# Recognizing an exposed strand on UspA with a nanobody

An exposed β-strand poses a mixed chemical problem: its backbone offers hydrogen bonds that require close alignment, while the side chains around it each need suitable company. At this site on the bacterial universal stress protein UspA, the strand carries a histidine and aliphatic residues, and the neighbouring helices present both nonpolar and charged surfaces.

Every structure and outcome here is computed, so a prediction of the interface, rather than a laboratory assay, decides how each variant ranks.

Target sequence: MNIVVAYRSSKLAMKMLDTAIEHAKNYNGTIFVVTSLEGGSKQDVDEVNEARDSLEHAKKRIEKEGIACETHLLVHGLSAGEDIVEFAKEKKADEIIVGVQKKSKVGKFLMGSTAQHIILSAHCPVIAVKY

Starting nanobody: QVQLVESGGGLVQAGGSLRLSCAASGSTSGVIVMGWYRQAPGKQRDFLAVILISGVALYADSVKGRFTISRDNAKNTAYLQMNSLKVEDTAVYYCAAGRDVLLKGAYWGQGTQVTVSS

Backbone model:
Amino acid sequence: MNIVVAYRSSKLAMKMLDTAIEHAKNYNGTIFVVTSLEGGSKQDVDEVNEARDSLEHAKKRIEKEGIACETHLLVHGLSAGEDIVEFAKEKKADEIIVGVQKKSKVGKFLMGSTAQHIILSAHCPVIAVKY
Amino acid sequence: QVQLVESGGGLVQAGGSLRLSCAASGSTSGVIVMGWYRQAPGKQRDFLAVILISGVALYADSVKGRFTISRDNAKNTAYLQMNSLKVEDTAVYYCAAGRDVLLKGAYWGQGTQVTVSS
Repeated sequence: MNIVVAYRSSKLAMKMLDTAIEHAKNYNGTIFVVTSLEGGSKQDVDEVNEARDSLEHAKKRIEKEGIACETHLLVHGLSAGEDIVEFAKEKKADEIIVGVQKKSKVGKFLMGSTAQHIILSAHCPVIAVKY
Repeated sequence: QVQLVESGGGLVQAGGSLRLSCAASGSTSGVIVMGWYRQAPGKQRDFLAVILISGVALYADSVKGRFTISRDNAKNTAYLQMNSLKVEDTAVYYCAAGRDVLLKGAYWGQGTQVTVSS
């Protein structure tokens, strides 16, 4: 079983990783932790280093549980959602885990453009993890 | 498909300098990241440096200050300037290219031998 996590350093990060770990244990799965840096030539060294360090931390957490893990840091001229959908298709992912945050006290949930694109365009089931 | 051809390897005395080149050809639109690794006999392949199409470069601590990565986007070519070479730098040097800063699933060249003599 191949599990793709659409990973961002956020309050949801640990919950997304824990969900992936649970599913991987149940199905003898491999976890792909994927961050896509938003497009174009505007990356800076600090942003790239922070993303790399965050991915390495996530990898260590997963491997500590005895689970096979790959980390990927994609830099593309396209949206993060498109990058992650294409990556998941190439890896023949069985599921994609995305984060959704509650944006309003009145119970509204707002999905970012990345999560919306993944849900609408993925070839496989998408699991939305909320805060 | 992307083909990578390394050049510029050879024999050099300790303290000397060498410049490696890696030319990418084929379907190069996906060549966002180019990088260099090396492998000494009996050792794992070591990360040296990567450079993004934006010009952002990252280095391994072991070569920071001695090695400089650069690229010419018009030629789809990356360069590794290696200064103050040590005998310990003797290895096969591999170019890699892809869309992943961590070069997972990257295309790899055949390698070029660098030998540093005392």

Numbering runs sequentially along each chain, without an antibody scheme. In the starting model, the binder's CDR3 loop pairs with the backbone of target L73 and V75. CDR1 and CDR2 also lean on V75, and CDR2 reaches target V45 and V48 on a helix. Each round changes binder residues in the incumbent, the best design so far.

## CDR3 and CDR1 along the strand

Round 1 tries R99Y+D100S+V101F. Binder R99 pairs with the backbone of target V75, lies against H76 and forms salt bridges with E86 and E90. D100 hydrogen-bonds to target H72 and the L73 backbone, and V101 pairs with L73. The variant ranks far lower. It has no reliable pose; lost polar bonds and aromatic crowding are both plausible causes, but they cannot be separated.

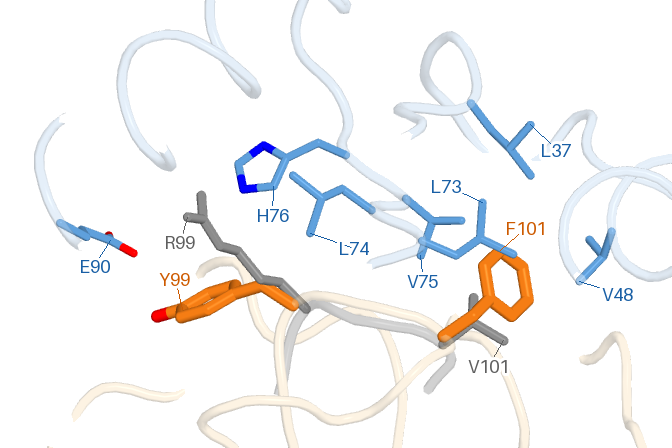
V101F and R99Y, laid onto the earlier design's pose near target L73, V75 and E90, with old side chains gray, new ones orange and target residues blue. Each close-up shows one of several predicted models, with close polar atoms joined by dashes; some don't hold up in repeat predictions, and the text doesn't count them.

In round 2, G30R replaces a CDR1 glycine that has no lasting contact with the target. The change is predicted to be harmless but no help, and the starting design stays. The arginine finds no steady partner either, while binder V101 loses its packing against target V75.

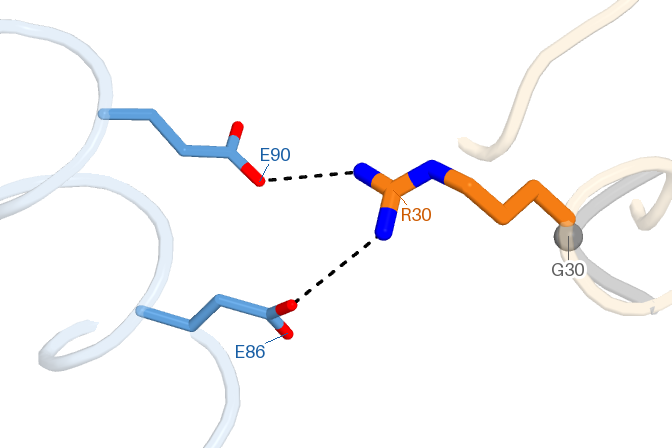
G30R with target E86 and E90.

Round 3 makes I32S, where the isoleucine rests on target V75. The modelled interaction gets stronger, and this variant becomes the incumbent. Serine still touches V75 and adds a hydrogen bond to its backbone, which a hydrocarbon side chain cannot offer and which may explain the gain. Elsewhere, binder S54 meets target Q43 and binder K104 bonds to the target T71 backbone, while L102 eases away from the strand.

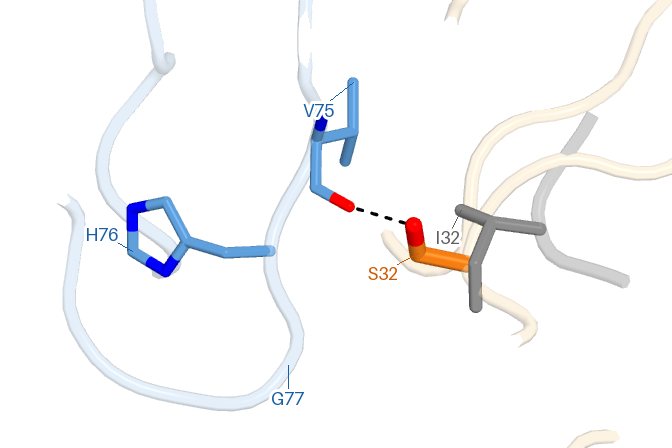
I32S beside target V75, H76 and G77.

## Around target V75 and the acidic helix

Round 4 combines V33Y+L52Y+R99K. Binder V33 grazes target V75, L52 lies against V48 and V75, and R99 holds the V75 backbone and E86. The set is expected to reduce affinity sharply, and the complex is no longer placed with confidence. Lysine preserves the charge, so the cause may be two bulky rings near V75 or the loss of arginine's hydrogen-bonding geometry.

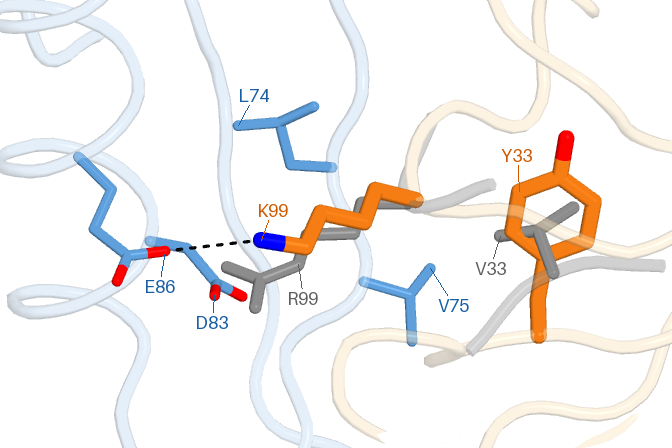
R99K and V33Y with target L74, V75, D83 and E86.

L58A+R99E follows in round 5, changing a leucine that now touches target V45 and the arginine paired with target E86. Together they are predicted to weaken binding. No dependable pose emerges. A glutamate near E86 would plausibly be repelled, though trimming the leucine may also cost packing.

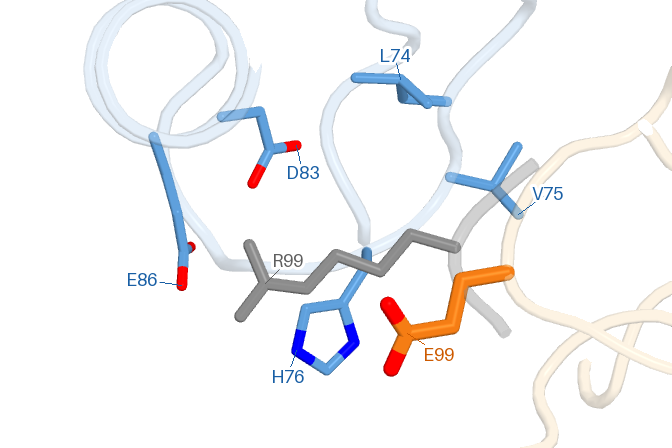
R99E with target V75, D83 and E86.

Round 6 introduces S32D+L52I+L102K. Binder S32 bonds to the backbone of target V75, L52 contacts V48 and V75, and L102 only brushes target R52 and T71. The modelled interaction gets much weaker, with no trustworthy geometry to inspect. The cost of stripping water from new charges, or isoleucine's different branching, could be responsible.

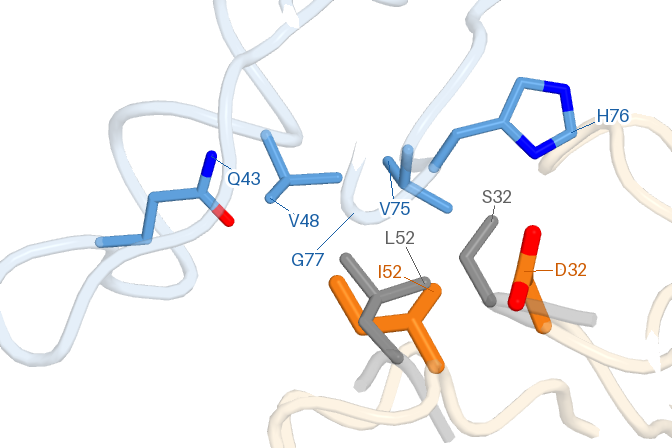
L52I and S32D among target Q43, V48, V75 and G77.

Round 7, S32I+V101L, replaces the serine bonded to target V75 and lengthens the valine paired with target L73. The combination is predicted to be very harmful, and its pose is uncertain. Reversing round 3 probably contributes, and leucine may also fit poorly where the two backbones meet.

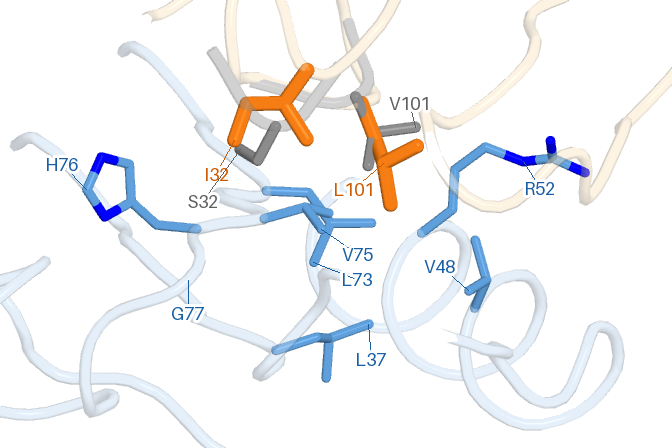
V101L and S32I with target V48, R52, L73 and V75.

In round 8, G30R+S32R changes the contact-free glycine and the serine bonded to target V75. The pair is expected to enhance affinity and is carried forward. R30 now forms salt bridges with target E86 and E90, while R32 lies against V75. Positive charge plausibly suits this acidic neighbourhood. Since G30R alone makes no difference in round 2, the gain may depend on R32 or on the pairing.

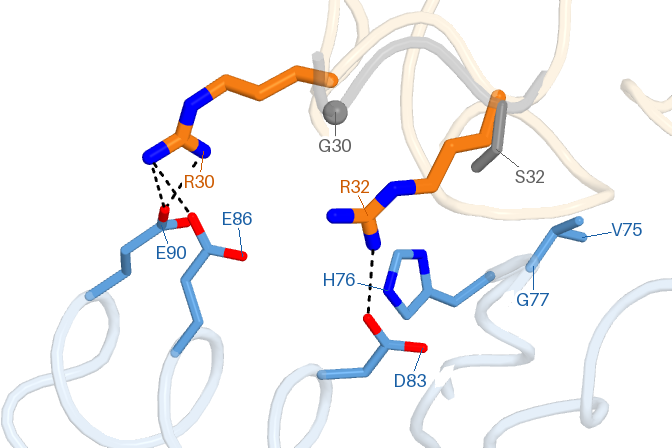
S32R and G30R with target V75, G77, E86 and E90.

## The strand's polar end and the CDR2 flank

Round 9 tests K104D. The lysine hydrogen-bonds to target T71, including its backbone, and rests on H72. The variant ranks lower. Aspartate keeps the H72 contact but gives up the hydrogen bonds and sits near the like charge of target E70. These costs apparently outweigh new packing by binder R32 on target G77 and D100 on target L74.

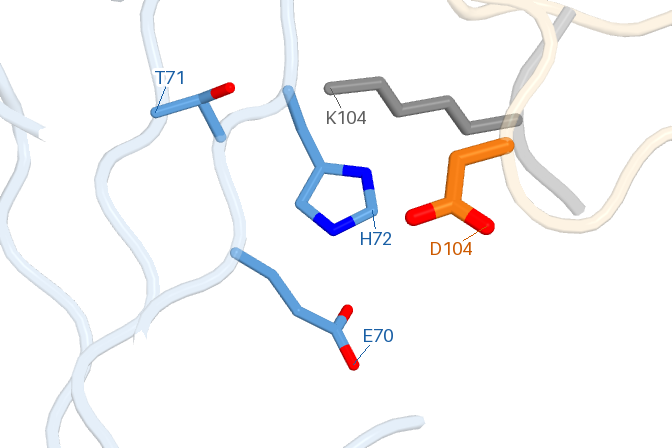
K104D beside target E70, T71 and H72.

Round 10 brings L52E+I53T+L102I. Binder L52 rests on target V75, I53 skims the same valine, and L102 lies against target R52. These changes are predicted to weaken binding greatly, and no convincing pose results. A carboxylate facing nonpolar V75 is a reasonable suspect, although it is not tested alone.

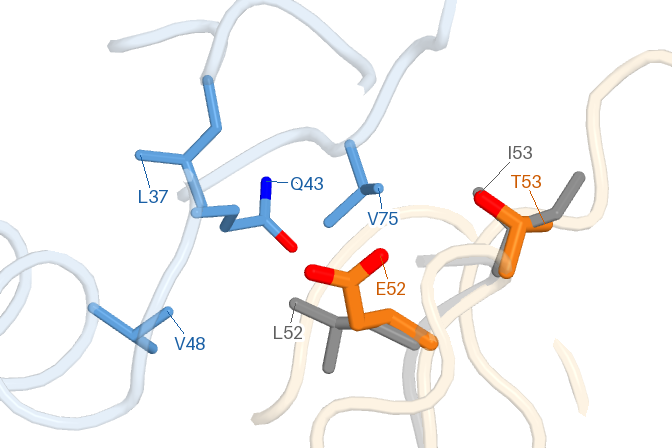
L52E and I53T, laid onto the earlier design's pose near target Q43, V48 and V75.

I53Y, in round 11, enlarges a residue that makes only glancing contact with target V75. The modelled interaction gets weaker. The tyrosine has no persistent partner, and the contacts do little to explain the decline.

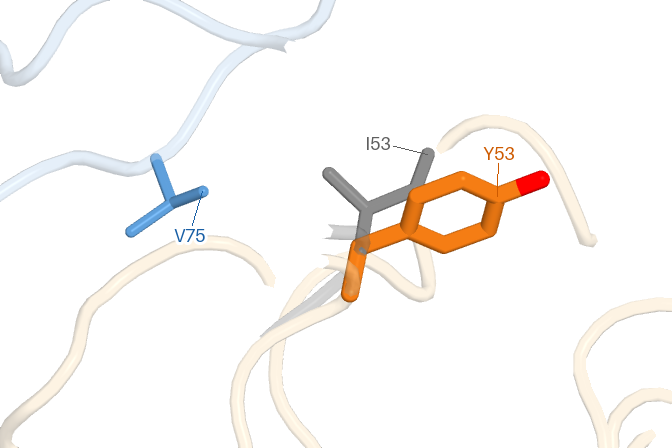
I53Y with target V75.

Round 12 makes V56Y, where the valine nestles against target Q43, D44 and V45. This single change is expected to reduce affinity substantially. Tyrosine contacts V45 and V48 instead, and binder L102 loses its hold on target R52. The ring seems too large for the place that valine occupies, where the target's loop enters the helix.

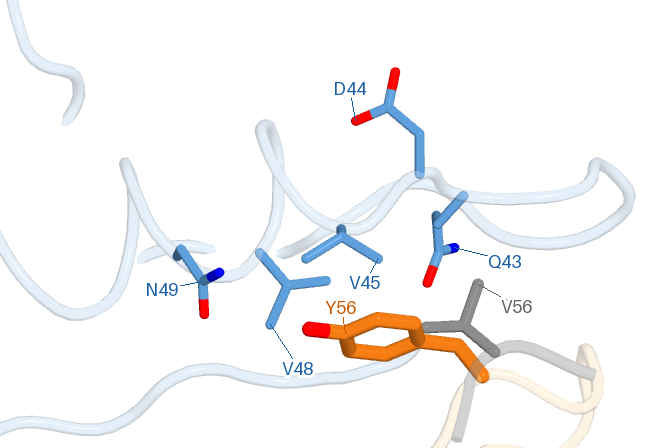
V56Y against target Q43, D44, V45 and V48.

## The charged rim

In round 13, R30H replaces the arginine that bridges to target E86 and E90. The ranking is essentially unchanged, and the incumbent keeps R30. Histidine scarcely reaches E86, while binder R32 gains contact with target G77. The salt bridges at position 30 therefore seem to add little, as is common for ion pairs exposed to water.

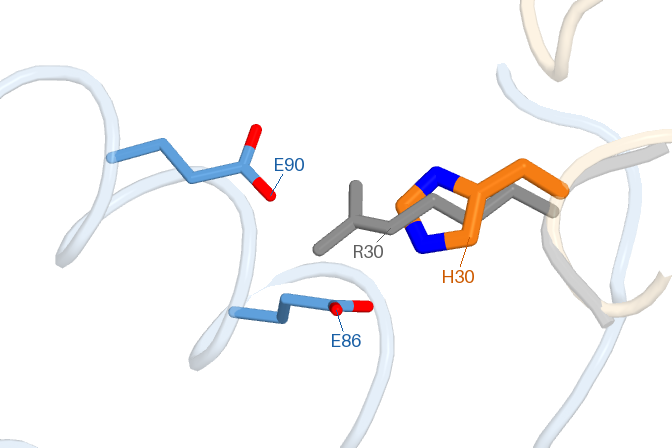
R30H with target E86 and E90.

Round 14 tries L102G+L103F+K104D. Binder L102 touches target R52, L103 has no regular partner, and K104 engages target T71 and H72. The set is predicted to strengthen binding and becomes the incumbent. D104 remains near target E70 and H72 but now forms a salt bridge with target K91. Neither G102 nor F103 makes steady contact, though binder V56 gains target V48 and D100 gains target L74. Because K104D alone ranks lower, its neighbours evidently matter; glycine may let the loop bend so that aspartate reaches K91.

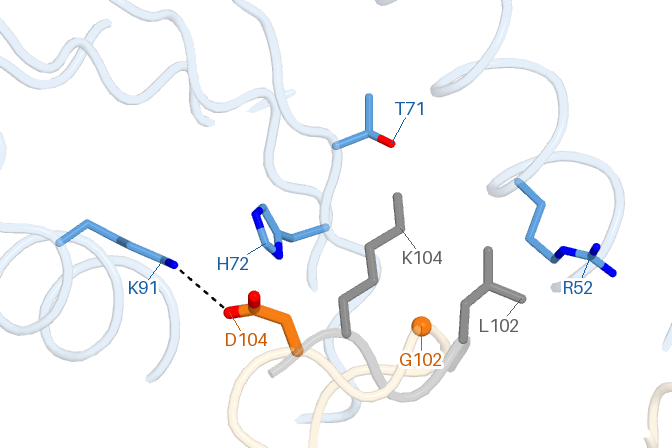
K104D and L102G with target R52, T71, H72 and K91.

## The centre of the strand and its borders

Round 15 applies R99A+D100Y. Binder R99 pairs with the target V75 backbone and bridges to E86 and E90, while D100 bonds to target H72 and touches L74. The variant ranks far lower and cannot be positioned reliably. As in round 1, removing both charged side chains may leave the strand pairing unsupported, though their separate contributions are unknown.

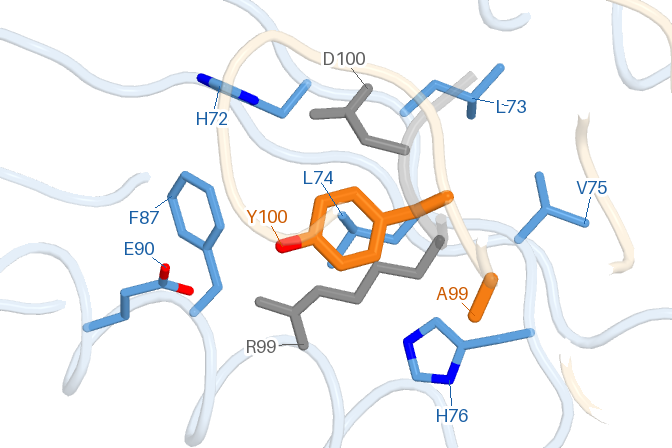
R99A and D100Y with target H72, L74, V75 and E90.

Round 16 makes L52M, changing the leucine that contacts target V48 and V75. This is predicted to be harmful. Methionine touches the same valines, while binder V56 loses target V48 and D100 gains packing on target H72. Leucine's branched shape may fill this space better than a longer, more flexible chain.

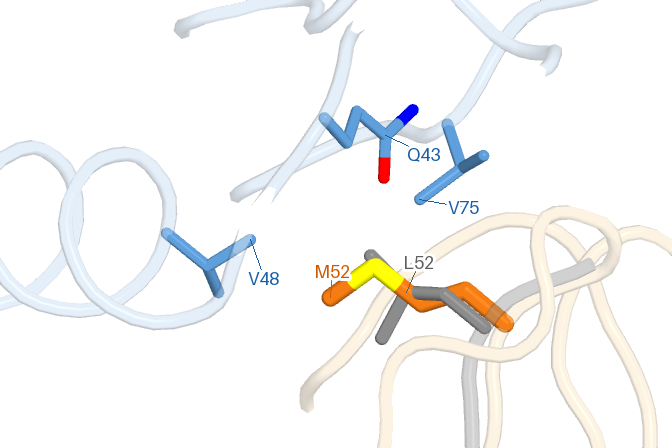
L52M with target Q43, V48 and V75.

In round 17, A57L+D104L alters an alanine that just reaches target V45 and the aspartate paired with target K91. The modelled interaction gets far weaker. L57 remains marginal, and L104 keeps the contact with target H72 but cannot form the salt bridge. That loss is a plausible cause, despite added strand contacts from binder D100, but an effect of L57 on CDR2 cannot be excluded.

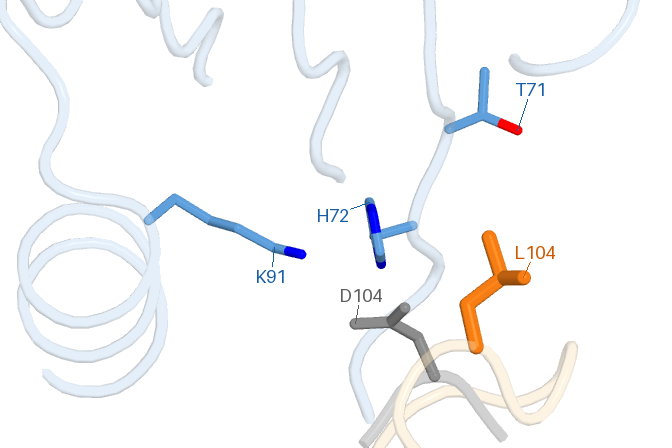
D104L with target T71, H72 and K91.

Round 18 combines R32Y+F103L+D104A. Binder R32 lies on target V75 and G77 and bonds to the H76 backbone, F103 has no steady contact, and D104 engages target H72 and K91. The variant ranks lower. Y32 touches V75 and H76 without the hydrogen bond, L103 stays unengaged, and A104 loses the salt bridge and only grazes H72. Binder V56 also loses target V48. Either missing polar interaction could contribute.

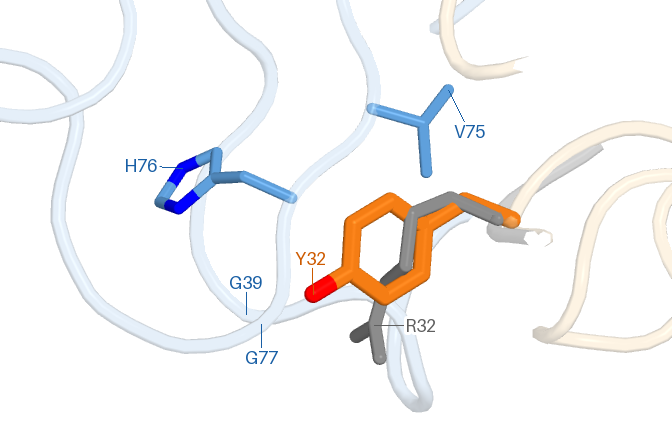
R32Y beside target V75, H76 and G77.

## The interface as a whole

The best design is the incumbent from round 14, which ranks far higher than the start and differs from it by G30R+I32R+L102G+L103F+K104D. Its interface is predicted with moderate confidence.

Final nanobody: QVQLVESGGGLVQAGGSLRLSCAASGSTSRVRVMGWYRQAPGKQRDFLAVILISGVALYADSVKGRFTISRDNAKNTAYLQMNSLKVEDTAVYYCAAGRDVGFDGAYWGQGTQVTVSS

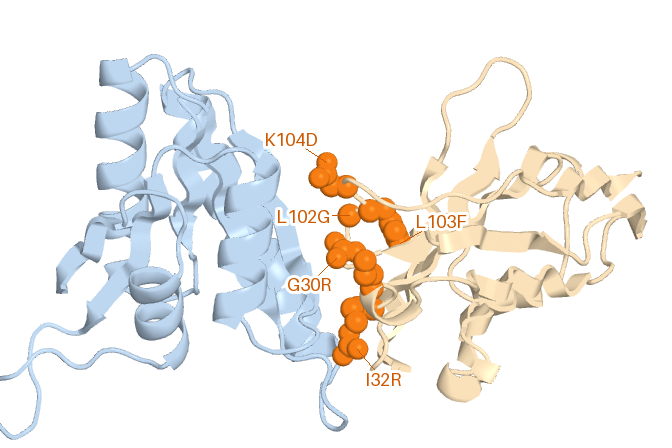
The whole final complex, with the target pale blue, the binder pale orange and side chains that differ from the start as orange spheres.

The predictions favor a CDR3 that keeps R99, D100 and V101. These supply backbone pairing with target L73 and V75, a hydrogen bond to H72 and salt bridges to E86 and E90. Every variant that alters this segment ranks lower and loses a reliable pose, although none changes just one residue.

In CDR2, the predictions favor compact aliphatic side chains: L52 against target V48 and V75, V56 against the surface from Q43 to V48, and I53 alongside. Methionine at 52 and tyrosine at 53 or 56 are each predicted to weaken binding.

Binder position 32 appears to suit a side chain that both touches target V75 and donates a hydrogen bond to nearby backbone, as serine and arginine can. Position 30 is more tolerant. Aspartate at 104 is favored together with G102 and F103, where it reaches target K91, and disfavored alone, where it faces E70 without that partner. On these predictions, a designer should avoid extra bulk in CDR2 and be wary of combinations that put new aromatic rings or acidic groups around target V75.